# Fitting a nanobody to an arginine-rich face of UreE

An arginine-rich surface poses a chemical problem. Each arginine ends in a charged, well-hydrated group, and a binder that covers it must compensate for the water it displaces. The side chain is also long and flexible, with a hydrocarbon stem, so it can accept quite different partners. Here such a surface belonged to the urease accessory protein UreE from Alphaproteobacteria, and the binder was a nanobody of 120 residues.

Target sequence: MRRAIAHAKNGDWPTSKAMDGVTLDYDARHRRRYRLRTNGGEDVLLDLAEAVAMADGDGLRLDDNHWLSVQAGQENLIEITADNFEHLTRIAWHLGNRHLPAAISADRILIRPDHVIESMVIGLDGSIHPVTEPFQPEYGAYHEHRHSPSSSTS

Starting nanobody: QVQLQESGGGLVQAGGSLRLSCAASGSTSGIASTDWDRQAPGKQRELVATIFRDGSIYYADSVKGRFTISRDNAKNTVYLQMNSLKPEDTAVYYCNAERRIRPPVYADYWGQGTQVTVSS

Predicted starting complex, target first:
């Protein structure tokens, strides 16, 4: 089984040299060690020195120096819309105040399904609609590291 | 929180066998994978074997056919049976577990390591 041993961000790897792709949902794009199934049907071990947040268009370098492209998979999401930009901005602030992953754009916000948060959005007079799309949310300014305790606690 | 305790290291002659154990305690639910890594003096740490929650297994090419990883869920213990040991297997062996805290957040836990020395 080949190993994916390095990660490169989109723009930092030779995309024309991708030999295959791997399609991963949001959760799978945060693993350090994980059994991948490539789009071509090969099993590959993800074996990174540390966890990264993989994004659509990123590359994984294999231990034989070939490349896999990373593709963000389709998943069930909630689309949030509002009457105008100011209204959507207020909703975004409430979501951020709860530290929720959210994909934010000028005309909508995407979140993962959550009944409590959906009710909050409705209570703020926002509109919600189920969609199936890739999820690449905003990370907080301090979301830089896996939670990896290096302490000597027994 | 997860605590990992390795045992079973020691000195052995080439061709010999050792069995390493990694006992997990604390919040062991949500462990997605357990690994054995090794680090020889002056070398980078390398992955030796992995067992995933679904029971699938990976071995490094350098140990295939000689090493066997296994799990006893009742004891929360992962084993590495090392047969036909070579001097090149001399290293500190570390147990590592990746635990799901909440999606997409994971944490890595490491044991203290156990020395394996293979004399020629």
């Amino acid at each position: 089984m080949r190993r994916a041993i390095a990660h490169a961000k989109n723009g930092d790897w030779p995309t024309s040299k991708a030999m295959d792709g791997v399609t991963l949902d949001y959760d799978a794009r945060h693993r350090r060690r994980y059994r991948l199934r490539t789009n071509g049907g090969e099993d590959v071990l993800l074996d990174l020195a540390e966890a990264v947040a993989m994004a659509d268009g990123d590359g994984l370098r294999l231990d034989d120096n070939h490349w896999l492209s990373v593709q963000a998979g389709q998943e069930n999401l909630i689309e949030i819309t509002a009457d105008n930009f100011e209204h959507l901005t207020r909703i975004a602030w409430h979501l951020g105040n709860r530290h929720l992953p959210a994909a934010i754009s000028a005309d909508r916000i995407l979140i993962r399904p959550d009944h409590v948060i959906e009710s909050m959005v409705i209570g703020l007079d926002g509109s919600i609609h189920p969609v199936t799309e890739p999820f690449q949310p905003e990370y907080g300014a301090y979301h830089e590291h896996r939670h990896s305790p290096s302490s000597s606690t027994s | 929180q997860v605590q990992l305790q390795e045992s079973g290291g020691g000195l052995v002659q080439a061709g010999g066998s050792l069995r390493l154990s990694c006992a997990a305690s604390g919040s062991t639910s949500g462990i997605a994978s357990t690994d054995w890594d090794r680090q020889a003096p002056g070398k980078q740490r390398e992955l030796v074997a992995t067992i995933f929650r679904d029971g699938s297994i990976y071995y490094a090419d350098s140990v295939k056919g000689r090493f066997t990883i296994s799990r006893d869920n009742a004891k929360n213990t992962v084993y590495l049976q090392m047969n036909s040991l070579k001097p090149e297997d001399t290293a500190v062996y570390y147990c590592n577990a990746e635990r799901r805290i909440r999606p997409p957040v994971y944490a890595d836990y490491w044991g203290q390591g156990t020395q394996v020395t293979v004399s020629s």

All structures and binding effects described here were computed, and none was measured. Residues are numbered sequentially along each chain, without an antibody numbering scheme. The starting model placed the nanobody's CDR3 loop against the helical stretch around target Asp27 and the neighbouring Arg31 and Arg32, while CDR1 and CDR2 faced the strands carrying target Arg33, Arg35 and Leu45. Each variant was built from the current lead and compared with it.

## E98W

Binder Glu98, in CDR3, formed salt bridges with target Arg31 and Arg146 and hydrogen-bonded to the backbone of Arg32. With tryptophan in its place, predicted binding was greatly diminished. No reliable complex emerged, so new contacts could not be assigned. A bulky, neutral indole probably could not replace a carboxylate that both balanced charge and engaged the target's main chain.

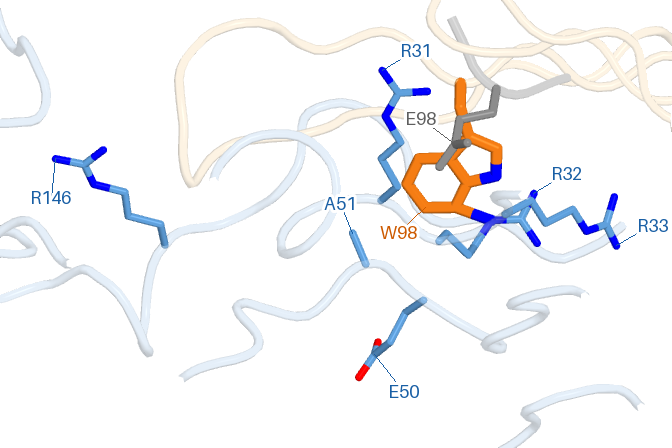
The E98W swap near target Arg31, Arg32, Arg33 and Arg146, with the old side chain gray, the new one orange and target residues blue. In every panel, a dashed line is a polar contact in that particular model; the text follows the consensus of the predictions, so the two can differ.

## P104S

Binder Pro104, further along CDR3, rested against target Tyr26 and His30. In the model, P104S appeared to leave the nanobody better at binding UreE. Serine kept the Tyr26 contact and added hydrogen bonds to target Asp27 and Arg112, although binder Asp37 lost its salt bridge to target Arg33. A smaller, less constrained residue may have let the loop settle against this polar patch. The variant became the current lead.

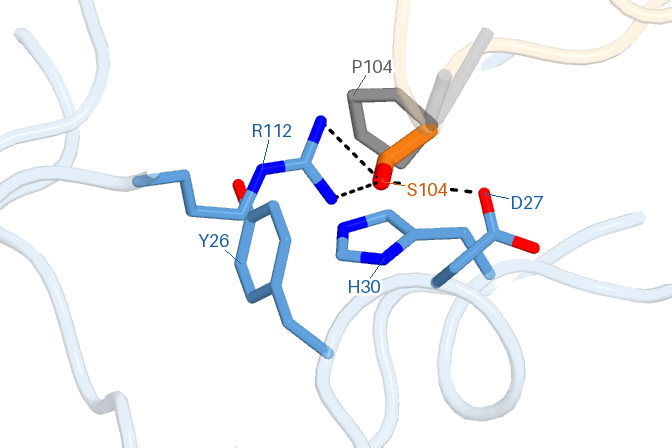
The P104S swap beside target Tyr26, Asp27, His30 and Arg112.

## T50F + E98Y

Binder Thr50, in CDR2, touched target Arg33. Binder Glu98 now paired with target Arg31 and hydrogen-bonded to the backbone of Arg32 and Arg33. Predicted binding with T50F + E98Y worsened sharply, and the nanobody had no dependable placement. Losing the carboxylate was a plausible cause, as with E98W, but crowding by Phe50 could also have contributed.

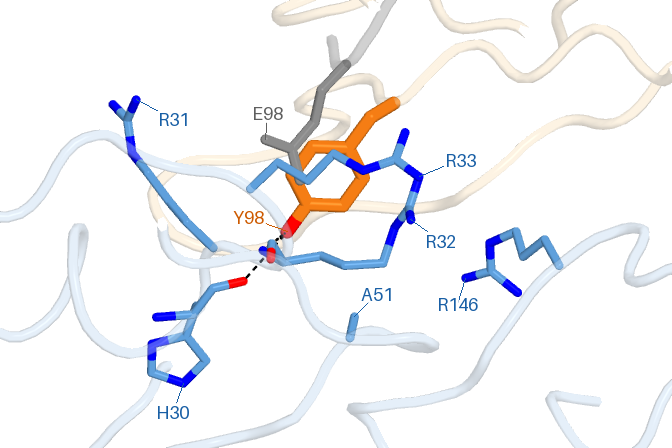
The E98Y swap of this pair, with target Arg31, Arg32 and Arg33.

## N96Y

Binder Asn96, at the base of CDR3, hydrogen-bonded to target Arg32. The tyrosine variant was predicted to bind far more weakly, and its position on UreE was uncertain. The short amide probably occupied a space too tight for a phenol ring, whose hydroxyl would also lie much further from the backbone.

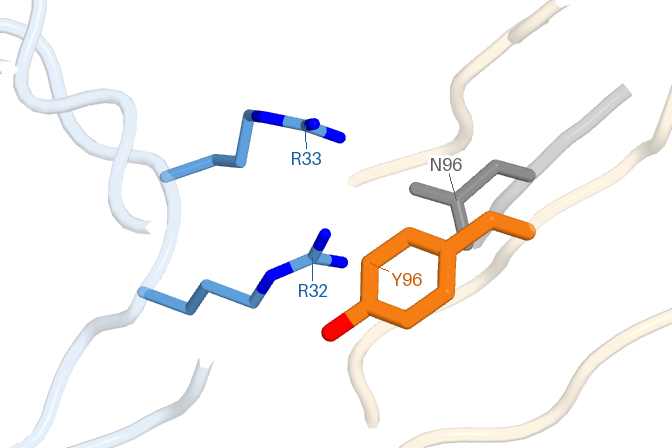
The N96Y swap next to target Arg32 and Arg33.

## Y106W + Y109W

In CDR3, binder Tyr106 lay against target Asp27, His30 and Arg31 and hydrogen-bonded to Asp27, whereas Tyr109 had no persistent partner in the current lead. Two tryptophans appeared to leave the modelled nanobody much worse at binding, with no credible arrangement of the complex. Trp106 kept an aromatic surface but lacked the hydroxyl suited to Asp27. That was the likelier explanation, although the swaps were not separated.

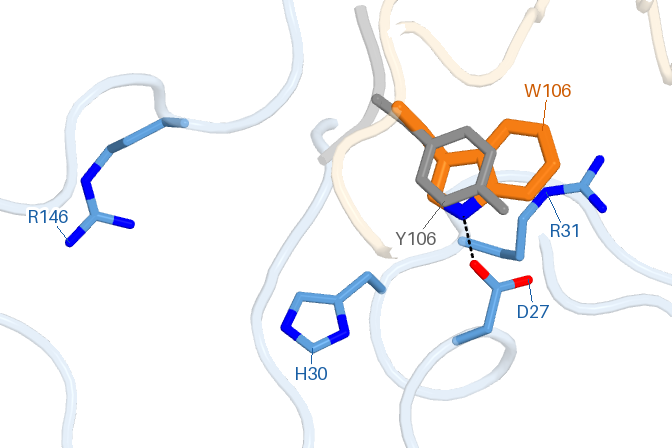
The Y106W swap of this pair, with target Asp27, His30, Arg31 and Arg146.

## N96H + D108E

Both CDR3 residues engaged target Arg32, Asn96 through a hydrogen bond and Asp108 through packing and a salt bridge. Computed binding with N96H + D108E fell steeply. Glu108 retained the salt bridge, but His96 bonded to target Arg33 instead, and the nanobody moved on the surface. Keeping the charge was not enough, perhaps because the larger side chains upset the spacing around Arg32.

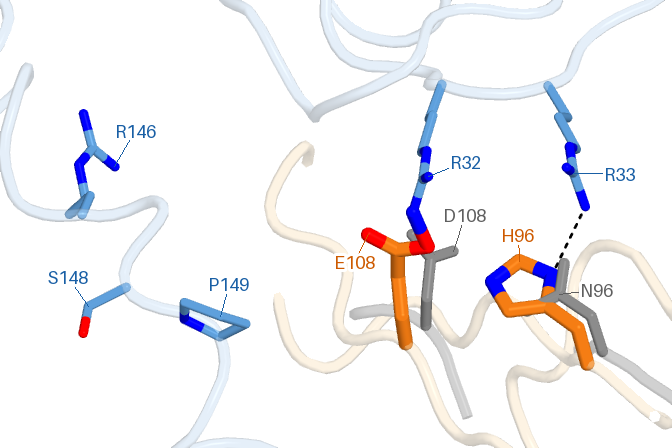
The N96H and D108E swaps around target Arg32 and Arg33.

## R102S + Y106I

Binder Arg102, in CDR3, made no lasting contact, while Tyr106 bridged target Asp27, His30 and Arg31. With serine and isoleucine at these positions, predicted binding was greatly reduced, and no trustworthy complex was obtained. Isoleucine offered neither a flat ring nor a hydrogen-bond donor, which again pointed toward Tyr106 without excluding an effect of Ser102.

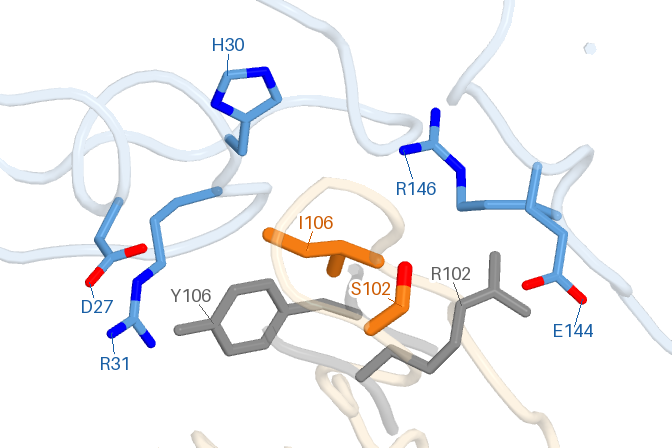
The R102S and Y106I swaps near target Asp27, His30, Arg31 and Glu144.

## Y58P

Binder Tyr58, in CDR2, covered target Met1, Arg3 and Leu45. Proline appeared to make the nanobody a far poorer binder in the model, with no well-defined docking position. The swap removed a broad packing surface and, because proline lacks a backbone NH, may also have distorted the nanobody's strand.

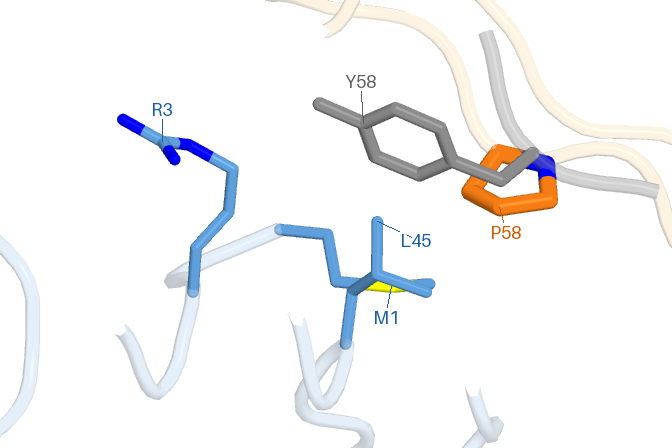
The Y58P swap opposite target Met1, Arg3 and Leu45.

## R102Y + V105S

Neither Arg102 nor Val105 in the binder's CDR3 touched UreE consistently. Predicted binding with R102Y + V105S worsened. Yet Tyr102 reached target Leu100, binder Asp37 regained its salt bridge to target Arg33, and binder Arg100 paired with target Asp27. Ser105 found no regular partner. These added contacts did not explain the decline.

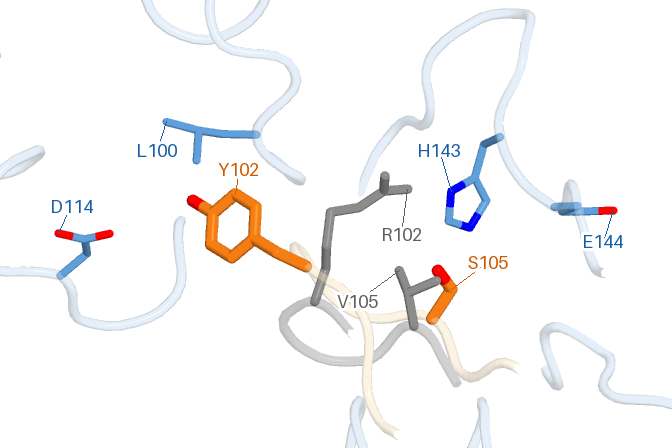
The R102Y and V105S swaps near target Leu100, Asp114, His143 and Glu144.

## E98W + D108Q

Binder Glu98 and Asp108 supplied salt bridges to target Arg31 and Arg32, respectively. Replacing both greatly diminished predicted binding and left the complex unresolved. The pair removed negative charge facing adjacent arginines. Since E98W alone had been very damaging in the starting design, the variant revealed little about Gln108 itself.

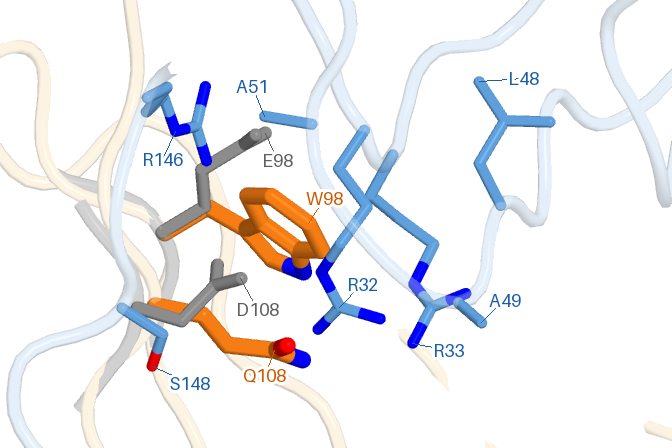
The E98W + D108Q variant laid onto the earlier design's pose, near target Arg32, Arg33 and Arg146.

## D35Y + V105R

Binder Asp35, in CDR1, formed a salt bridge with target Arg33, and Val105 had no steady partner. In the model, D35Y + V105R appeared to leave the nanobody better at binding. Tyr35 packed against Arg33 and hydrogen-bonded to its backbone, while binder Asp37 supplied a salt bridge to that arginine. Binder Asp54 gained a salt bridge and Ser56 a hydrogen bond, both with target Arg35. Binder Leu47 and Phe52 lost contact with Arg33, and Phe52 also left target Tyr34.

The tyrosine may have added a backbone anchor while its neighbour balanced the charge. Arg105 made no stable contact, but an indirect contribution could not be excluded. Both swaps were carried into the current lead.

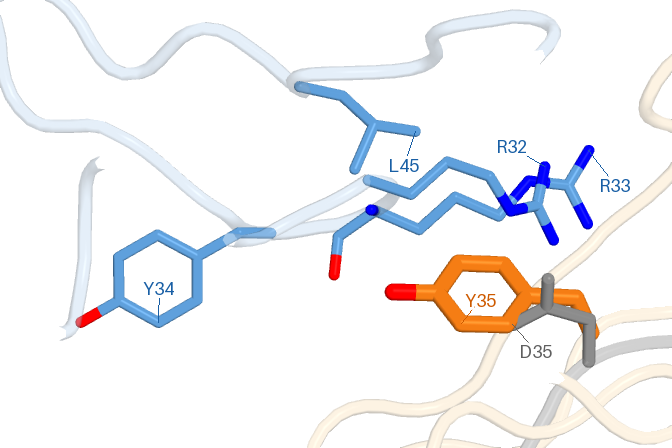
The D35Y swap of this pair, with target Arg32, Arg33, Tyr34 and Leu45.

## N96W

Binder Asn96 now hydrogen-bonded to both target Arg32 and Arg33. Computed binding with N96W deteriorated severely. Trp96 and binder Leu47 packed against Arg33, but the nanobody was displaced. Binder Glu98 lost its bond to the target's Arg32 backbone, Ser104 left target His30, and Tyr106 lost its bond to target Asp27. As with tyrosine and histidine, a ring seemed too large here, and the disturbance spread along CDR3.

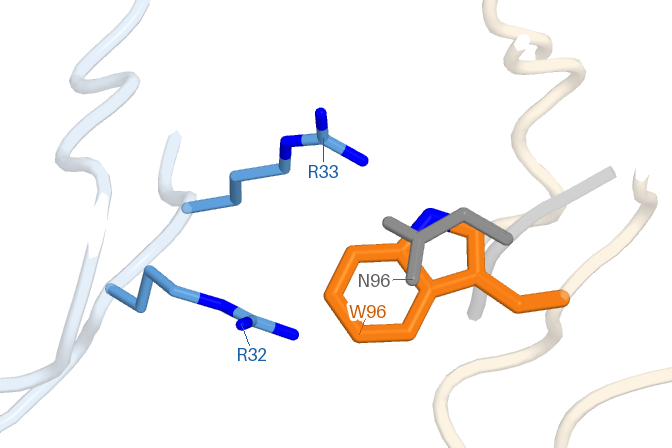
The N96W swap beside target Arg32 and Arg33.

## Y58F

Besides covering target Met1, Arg3 and Leu45, binder Tyr58 hydrogen-bonded to Arg3 in the current lead. With phenylalanine, predicted binding was diminished. The ring kept its packing partners, but the hydrogen bond disappeared. This suggested that the hydroxyl was useful in itself, while the much larger loss with proline implied a role for the ring or the strand's shape.

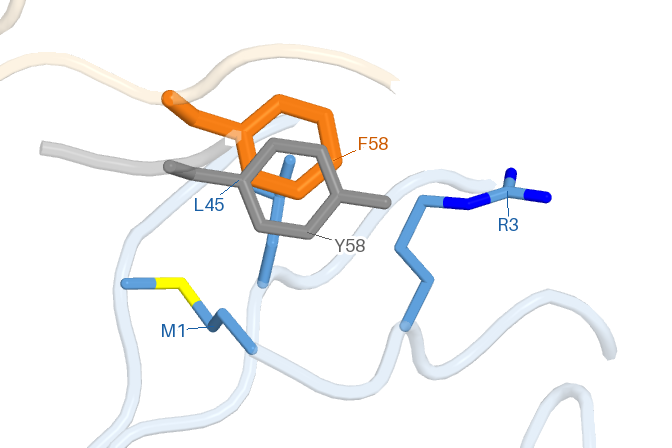
The Y58F swap against target Met1, Arg3 and Leu45.

## Y35S + F52N

Binder Tyr35 held target Arg33 through packing and a backbone hydrogen bond, and binder Phe52, in CDR2, lay on target Arg35 and Leu45. Y35S + F52N appeared to leave the modelled nanobody worse at binding. Ser35 still touched and hydrogen-bonded to Arg33, but Asn52 only grazed target Arg33 and Arg35.

The nanobody shifted, and although Ser104 gained a hydrogen bond to target Asp27, binder Asp54 and Ser56 released target Arg35 and binder Arg100 released Asp27. The two rings may together have supported this side of the interface, but their shares were unknown.

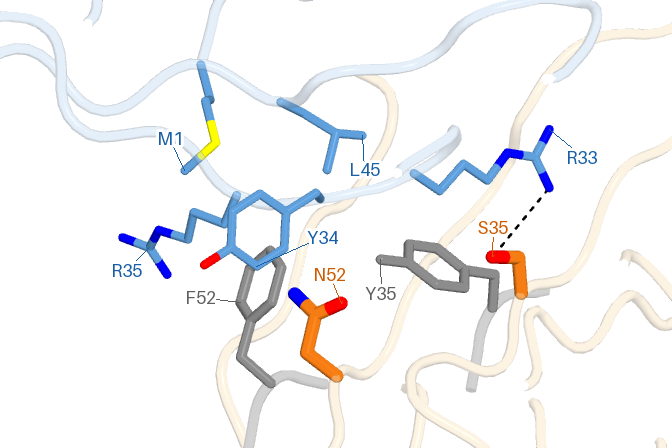
The Y35S and F52N swaps near target Arg33, Tyr34, Arg35 and Leu45.

## S104G

Binder Ser104 touched target Tyr26 and His30, hydrogen-bonded to Arg112, and used its backbone to bond to Asp27. Predicted binding with S104G improved. Glycine kept only the backbone bond, while the adjacent binder Pro103 came to rest on target Arg112. The progression from proline to serine to glycine suggested that small size and backbone freedom mattered more here than side-chain contacts. The swap was retained.

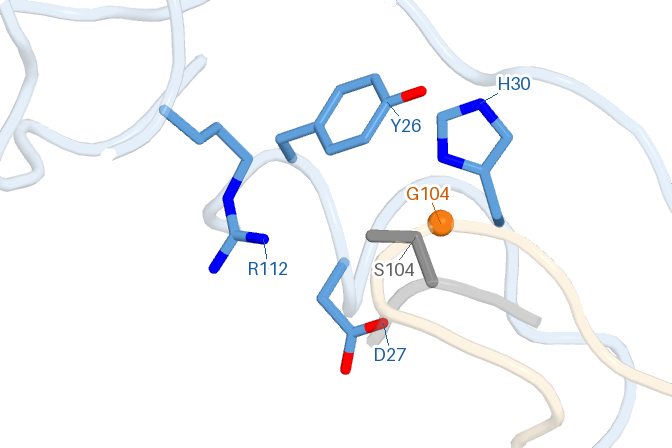
The S104G swap beside target Tyr26, Asp27, His30 and Arg112.

## The resulting nanobody

The best design overall carried D35Y + P104G + V105R relative to the start. It was predicted to bind far better than the starting nanobody, although confidence in its modelled interface was only moderate.

Final sequence: QVQLQESGGGLVQAGGSLRLSCAASGSTSGIASTYWDRQAPGKQRELVATIFRDGSIYYADSVKGRFTISRDNAKNTVYLQMNSLKPEDTAVYYCNAERRIRPGRYADYWGQGTQVTVSS

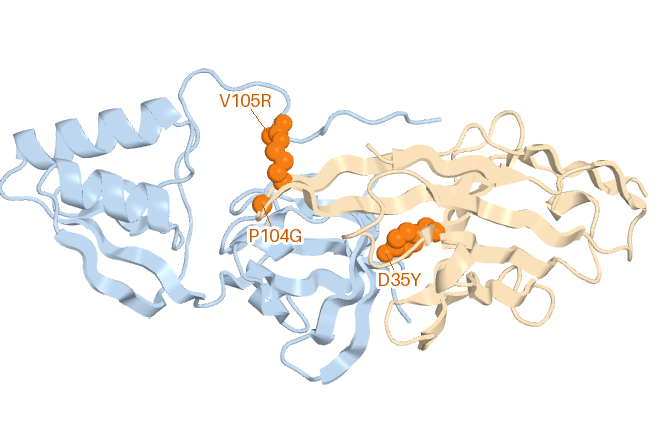
The whole final complex, with UreE pale blue, the nanobody pale orange and side chains that differ from the start shown as orange spheres.

## What this surface asked of a binder

The predictions favored compact polar and acidic groups facing target Arg31 to Arg33. Binder Glu98 and Asn96 had the clearest support, with Asp108 and Asp37 supplying further salt bridges. Aromatic swaps at binder positions 96 and 98 were consistently disfavored.

Rings were favored where they could lie across the surface, often with a hydroxyl reaching a partner: binder Tyr58 at target Arg3 and Leu45, Tyr106 at target Asp27, Tyr35 at target Arg33, and Phe52 at target Arg35 and Leu45. Only Tyr58 was tested alone, and both proline and phenylalanine were poorer there. Binder Asp54 and Ser56 added polar contacts to target Arg35.

At binder position 104, the models favored glycine, with its backbone bonded to target Asp27. Binder Arg105 remained an uncertain choice, since it ended near the like charge of target Arg146. Above all, the predictions argued against crowding the base of CDR3, removing its negative charge, or judging a swap by its added contacts alone.